The target is a secreted protein, possibly a single domain of it.

Target sequence: MTTYVITIPGTFLRDPSDDVRSALVRLLRPADPHHTSLGQQEDLDLLTVNDDNTFSIRLEVTADDSRNAEEDAKRTAASALREAGFAPDEAPLGPATVTGIDNQA

Starting minibinder: SKLYLIVIIVDKKGNEYEEEGELIDDKAKITIDVDDKTFTIELELNDDGIAKMKITDSKGKTGIVPFRNKINSEPVNFIFLDFLFFVFLKQ

A model of the two together, with the target as the first chain:
Amino acid sequence: MTTYVITIPGTFLRDPSDDVRSALVRLLRPADPHHTSLGQQEDLDLLTVNDDNTFSIRLEVTADDSRNAEEDAKRTAASALREAGFAPDEAPLGPATVTGIDNQA
Amino acid sequence: SKLYLIVIIVDKKGNEYEEEGELIDDKAKITIDVDDKTFTIELELNDDGIAKMKITDSKGKTGIVPFRNKINSEPVNFIFLDFLFFVFLKQ
Repeated sequence: MTTYVITIPGTFLRDPSDDVRSALVRLLRPADPHHTSLGQQEDLDLLTVNDDNTFSIRLEVTADDSRNAEEDAKRTAASALREAGFAPDEAPLGPATVTGIDNQA
Repeated sequence: SKLYLIVIIVDKKGNEYEEEGELIDDKAKITIDVDDKTFTIELELNDDGIAKMKITDSKGKTGIVPFRNKINSEPVNFIFLDFLFFVFLKQ
């Protein structure tokens, strides 16, 4: 089992309000990379939203390998976006990638 | 004692390619030829024990993967550009 930080890019095709951004962060907080010193020191922020409405979600995931971590993280991000009120075509996600590995032992 | 970065890359056929690079001033650089690609791995170890690893293929595609792993522990693994990587620090 390895702890990964997975980055999932996306684009808001419907503008999120501040309340919606806060709700998304709350839903994803259990997987916030800032729970560990790696995420804090490397500025692996849970959510980054750019001026062009592209965004990056960064999730900490423990999995057997990076492929399983990417799949789990993308599923988690998609579920949180839906619960925050975005249909899949309102905030489409791009490919997930590994952007951190933290084995604290 | 000397500290080494060890990288193993596995291709789609299961062939393993291994290289090591000594850390000098907390930095290491490894070049590995795998099939018809060349990967350059650059690592910088910081004061807090986090290794910032930069991987560049022969076409210039780059990934940055900060990692923490205990020296002399089991390798971490991940997939980059469809290749399986195993990486660890050895002393």

All structures and binding effects here are computed predictions, not experimental measurements.

## Trial 1

The R68H, F78L variant is predicted to engage the target far less strongly than the reference (the best design so far, initially the starting one). Binder R68 hydrogen-bonds to target S37, forms a salt bridge with D102 and pairs its backbone with I101 and N103; binder F78 rests on target I101. The variant has no reliable pose. Both shorter side chains may lose reach, but their effects cannot be separated.

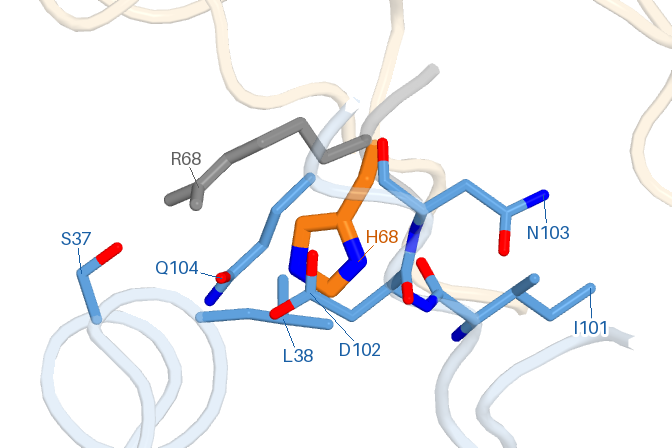
R68H overlaid on the earlier pose near target S37 and D102, with the old side chain gray, the new one orange and target residues blue. These views use one predicted model apiece and draw its polar contacts as dashes; a bond that most other predictions lack is treated as absent in the text.

## Trial 2

Under N46E and F78Y, predicted affinity drops sharply, and the binder cannot be placed with confidence. Binder N46 only grazes target Q41 and E42. A glutamate there might repel E42, or the new hydroxyl at binder 78 might suit nonpolar target I101 poorly.

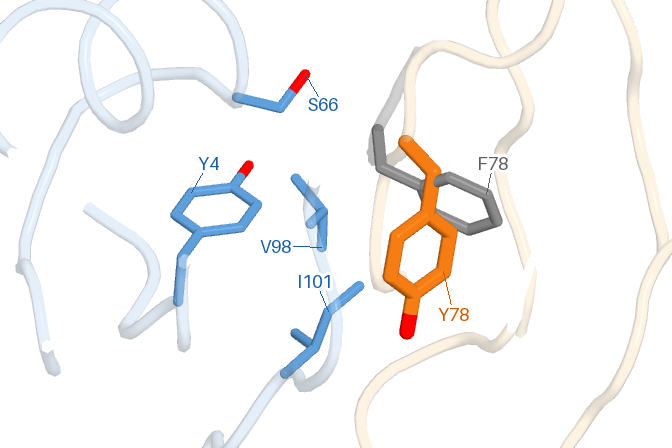
F78Y overlaid on the earlier pose, with target Y4, S66, V98 and I101.

## Trial 3

Summary for N69Q: predicted binding moves downward. Binder N69, in a loop, just brushes target N103, and the variant's pose is uncertain. So faint a contact does not explain the loss.

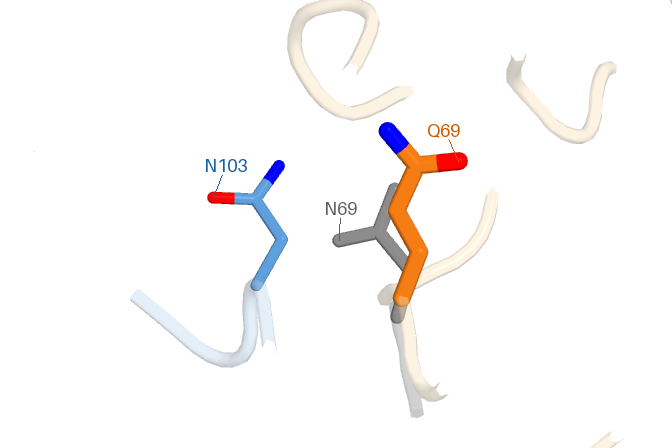
N69Q with target N103.

## Trial 4

The V76E, I79W variant is modelled as binding much more weakly than the reference, with no dependable pose. Binder V76 lies against target I101 and N103; binder I79 touches target R67 and hydrogen-bonds to S66 through the backbone. Either a charge beside I101 or tryptophan's bulk could be responsible.

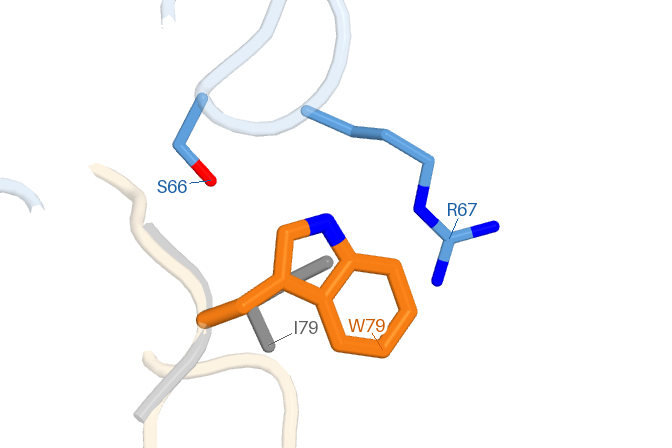
I79W overlaid on the earlier pose, with target S66 and R67.

## Trial 5

Under D48N, expected affinity goes down. Binder loop residue D48 touches and hydrogen-bonds to target Q41, while the variant yields no trustworthy pose. Asparagine keeps the size but removes the charge, so the carboxylate may be the better partner for the glutamine amide.

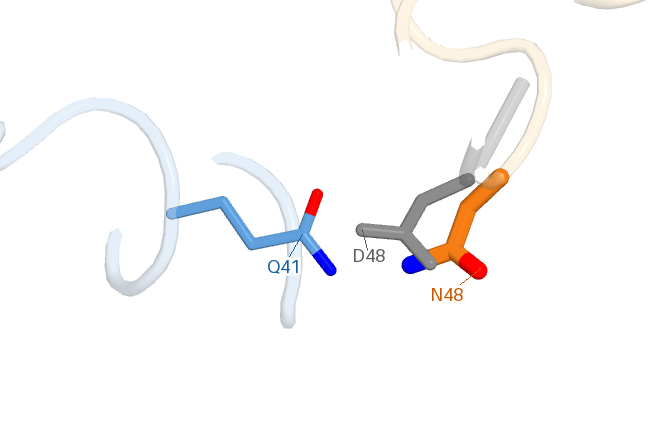
D48N overlaid on the earlier pose, with target Q41.

## Trial 6

For P66H with N69Q, the predicted direction of binding is upward. Binder P66 sits against target E42 and G100, with a backbone hydrogen bond to I101. H66 keeps that bond, adds one to T99 and leans on Q41 and L44 instead. Binder V65 picks up target V98, although salt bridges to target E42 and D102 and binder D48's packing on Q41 disappear.

Binder Q69 still only skims target N103 and was unfavorable alone, so P66H is the likelier cause. Unlike proline, histidine has a backbone NH available for strand pairing. Both substitutions enter the reference.

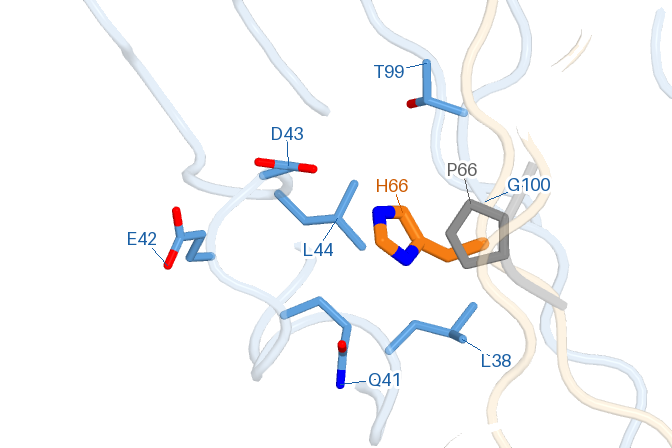
P66H with target Q41, E42, L44 and T99.

## Trial 7

The H66S variant is predicted to engage the target more strongly than the reference. Binder S66 keeps the backbone bonds to target T99 and I101, trading histidine's contacts with Q41 and L44 for a hydrogen bond and close contact with E42. Binder D48 regains target Q41, and binder I50 reaches E42. A small hydroxyl side chain probably lets the binder settle against this helix. H66S is carried forward.

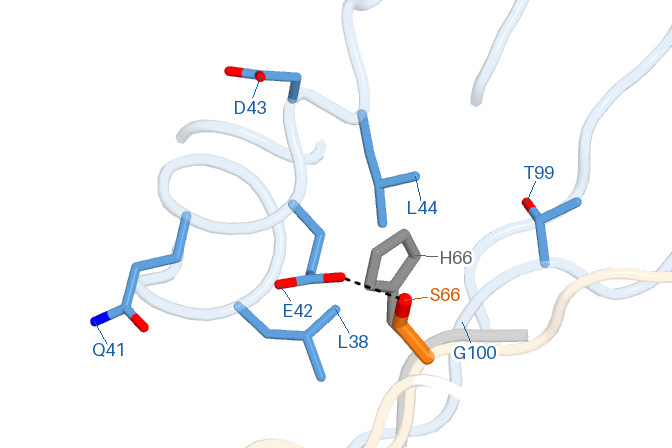
H66S with target Q41, E42, L44 and T99.

## Trial 8

Under F67I, computed affinity goes up. Both residues at binder 67 rest on target I101, and binder R68 gains packing against target D102. The contacts say little about why, but β-branched isoleucine favors strands and may steady the pairing. F67I joins the reference.

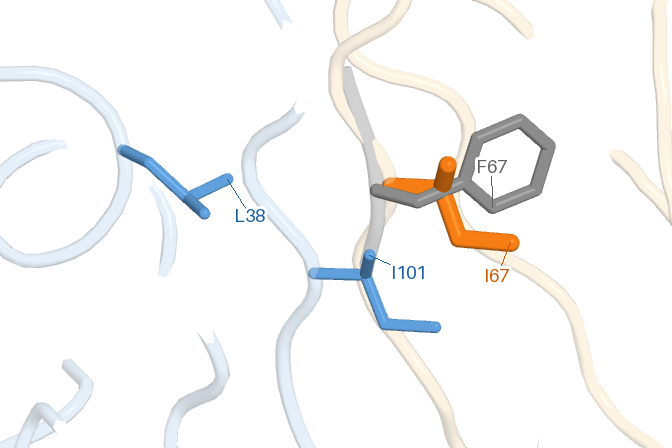
F67I with target L38 and I101.

## Trial 9

Summary for V65L with I67L: predicted binding declines. Binder V65 covers target V98, G100 and I101, whereas L65 meets only V98 and T99. Binder L67 still touches target I101, and binder K52 recovers its salt bridge to E42. Losing β-branching at both strand positions may loosen the fit, though neither is tested alone.

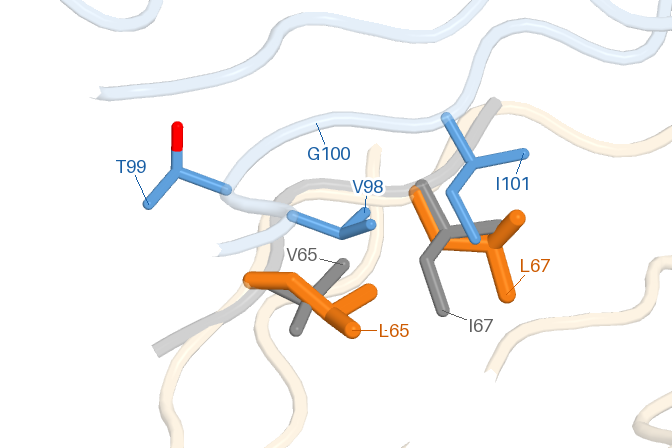
V65L and I67L with target V98, T99, G100 and I101.

## Trial 10

The R68Y, F78M variant is expected to bind far less strongly than the reference. Binder Y68 retains the backbone pairing but loses the hydrogen bond to target S37 and the salt bridge to D102. Binder M78 keeps target I101 but lets go of V98, which F78 now reaches. Either loss could matter, and new polar contacts to target Y4, E42 and N103 apparently do not compensate.

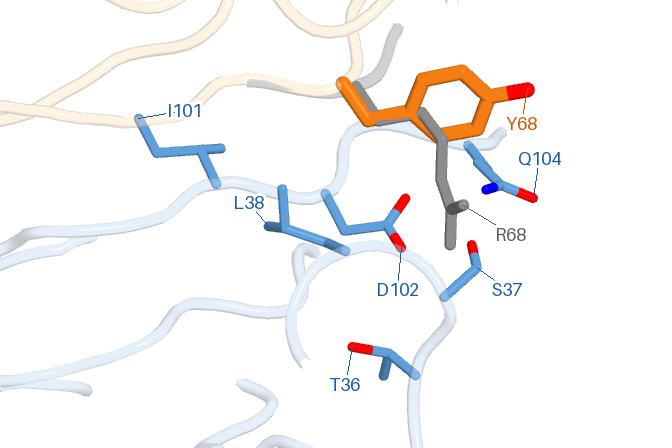
R68Y with target S37, L38, D102 and Q104.

## Trial 11

With K52R and I79E, predicted affinity rises. Binder K52 is only marginally in touch with target E42, while R52 forms a salt bridge to it. Binder E79 preserves the backbone bond to target S66 and replaces simple packing against target R67 with a salt bridge. Both changes complement a target charge, so either or both may help. Both are kept.

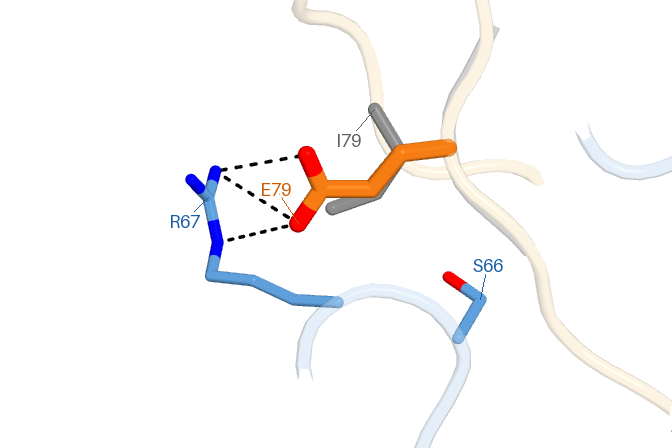
I79E with target S66 and R67.

## Trial 12

For I67K, modelled binding heads steeply downward, and no credible pose emerges. Binder 67 contacts target I101 as phenylalanine, isoleucine or leucine. Lysine probably forces a charge into this hydrophobic contact.

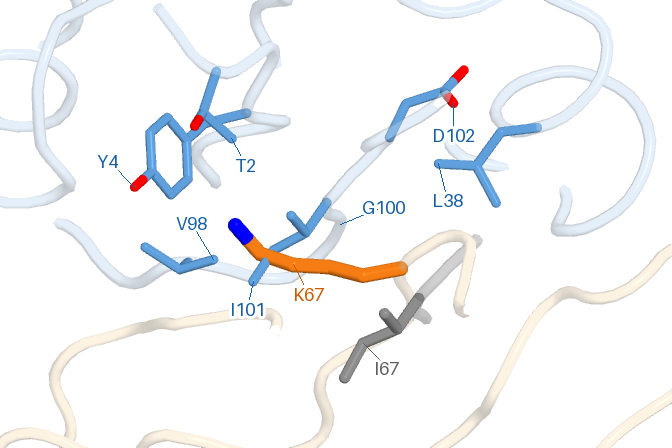
I67K overlaid on the earlier pose, with target L38, V98 and I101.

## Trial 13

The E44K, S66Y variant is predicted to hold the target much less strongly than the reference. Binder 44 has no lasting target contact before or after. Binder Y66 still hydrogen-bonds to target E42 and now meets L38, but its backbone partners shift from T99 and I101 to I101 and N103. Binder V65 loses target G100, binder R68 its packing on D102, and binder N77 its backbone bond to Y4. The ring may push the strand out of register, though E44K could contribute.

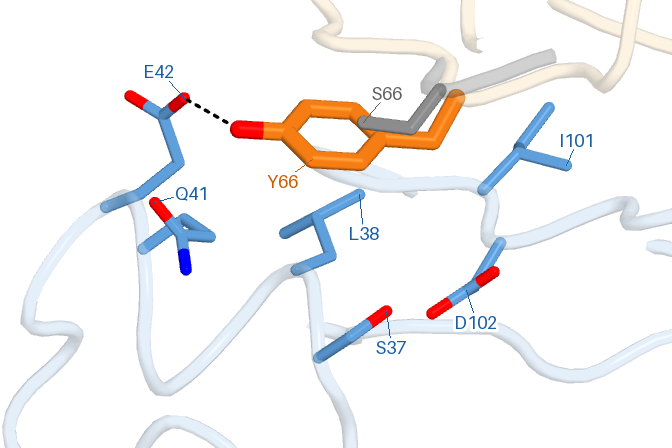
S66Y with target L38, E42 and I101, the old binder overlaid on the new pose.

## Trial 14

Under D48K and S66Y, expected affinity falls a long way. Binder K48 touches target Q41, as D48 does. Binder Y66 stays in register this time, lying against target E42 and L44 without serine's hydrogen bond to E42. Binder R52 loses its salt bridge, and the contacts with target G100 and Y4 vanish again. Two large drops sharing S66Y suggest that tyrosine is too bulky, although it is never isolated.

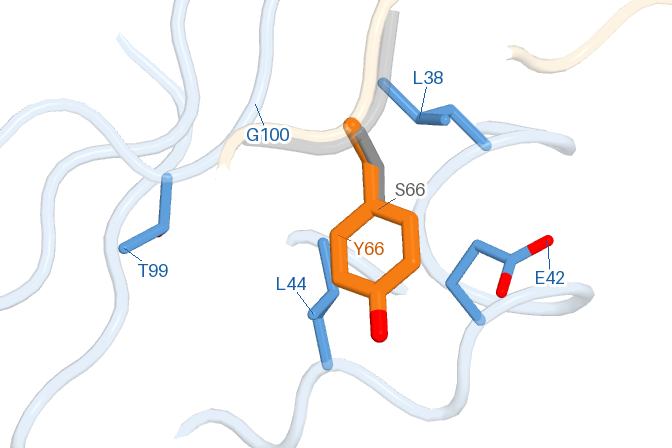
S66Y with target L38, E42, L44 and T99.

## Trial 15

Summary for R68I: predicted binding moves far downward, and the pose becomes unreliable. Isoleucine cannot supply binder R68's hydrogen bond to target S37 or its salt bridge to D102. This lone substitution supports the inference that arginine's reach and charge also mattered when histidine and tyrosine replaced it.

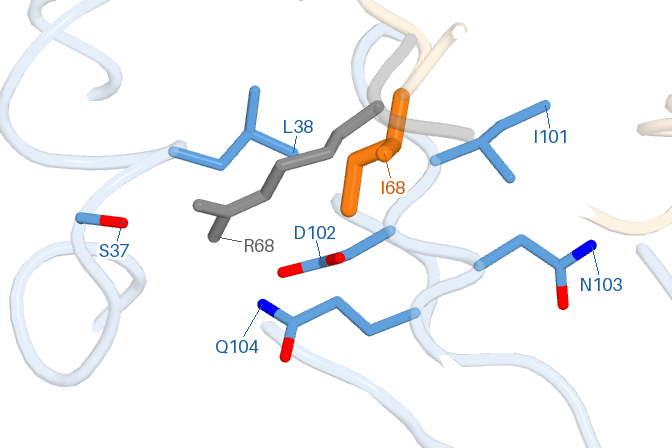
R68I overlaid on the earlier pose, with target S37, L38 and D102.

## Trial 16

The D48E variant is predicted to engage the target about as strongly as the reference. Either acid at binder 48 rests against target Q41, so the extra length seems tolerated. The reference keeps D48.

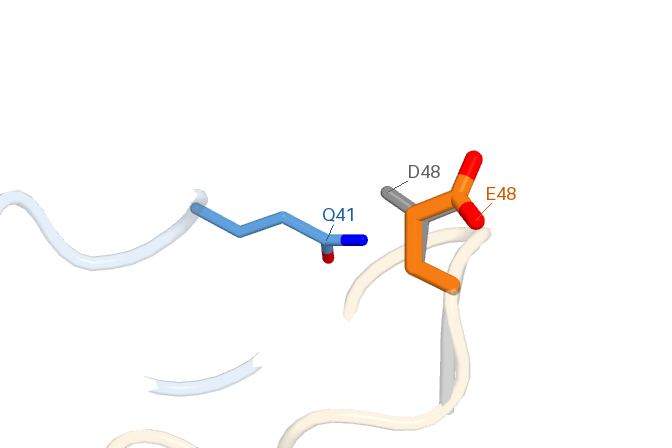
D48E with target Q41.

## What the predictions favor

The best design comes from trial 11 and carries K52R, P66S, F67I, N69Q and I79E. It has a confidently modelled interface and is predicted to bind far better than the start.

Final sequence: SKLYLIVIIVDKKGNEYEEEGELIDDKAKITIDVDDKTFTIELELNDDGIARMKITDSKGKTGIVSIRQKINSEPVNFEFLDFLFFVFLKQ

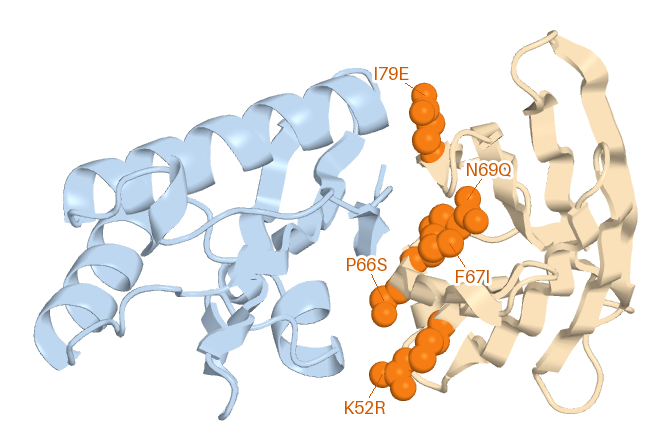
The final complex, with the target pale blue, the binder pale orange and side chains that differ from the start as orange spheres.

The predictions favor a binder strand, residues 65 to 68, whose backbone pairs with target T99, I101 and N103. Binder 66 does best with a free backbone NH and a small hydroxyl for target E42. Binder V65, I67, V76 and F78 give hydrophobic cover around target I101, with β-branched residues apparently preferred at 65 and 67.

Around this core, the predictions favor arginine at binder 68 for target S37 and D102, and an acid at binder 48 beside target Q41. Binder R52 and E79, favorable as a pair, match target E42 and R67. Binder I50 lies against the target's L38 helix and binder N77 bonds to target Y4, though neither is varied.

The models argue against replacing binder R68, placing a charge against target I101, or putting proline or tyrosine at binder 66. Changing binder F78 also looks risky, although it is only tried alongside other substitutions.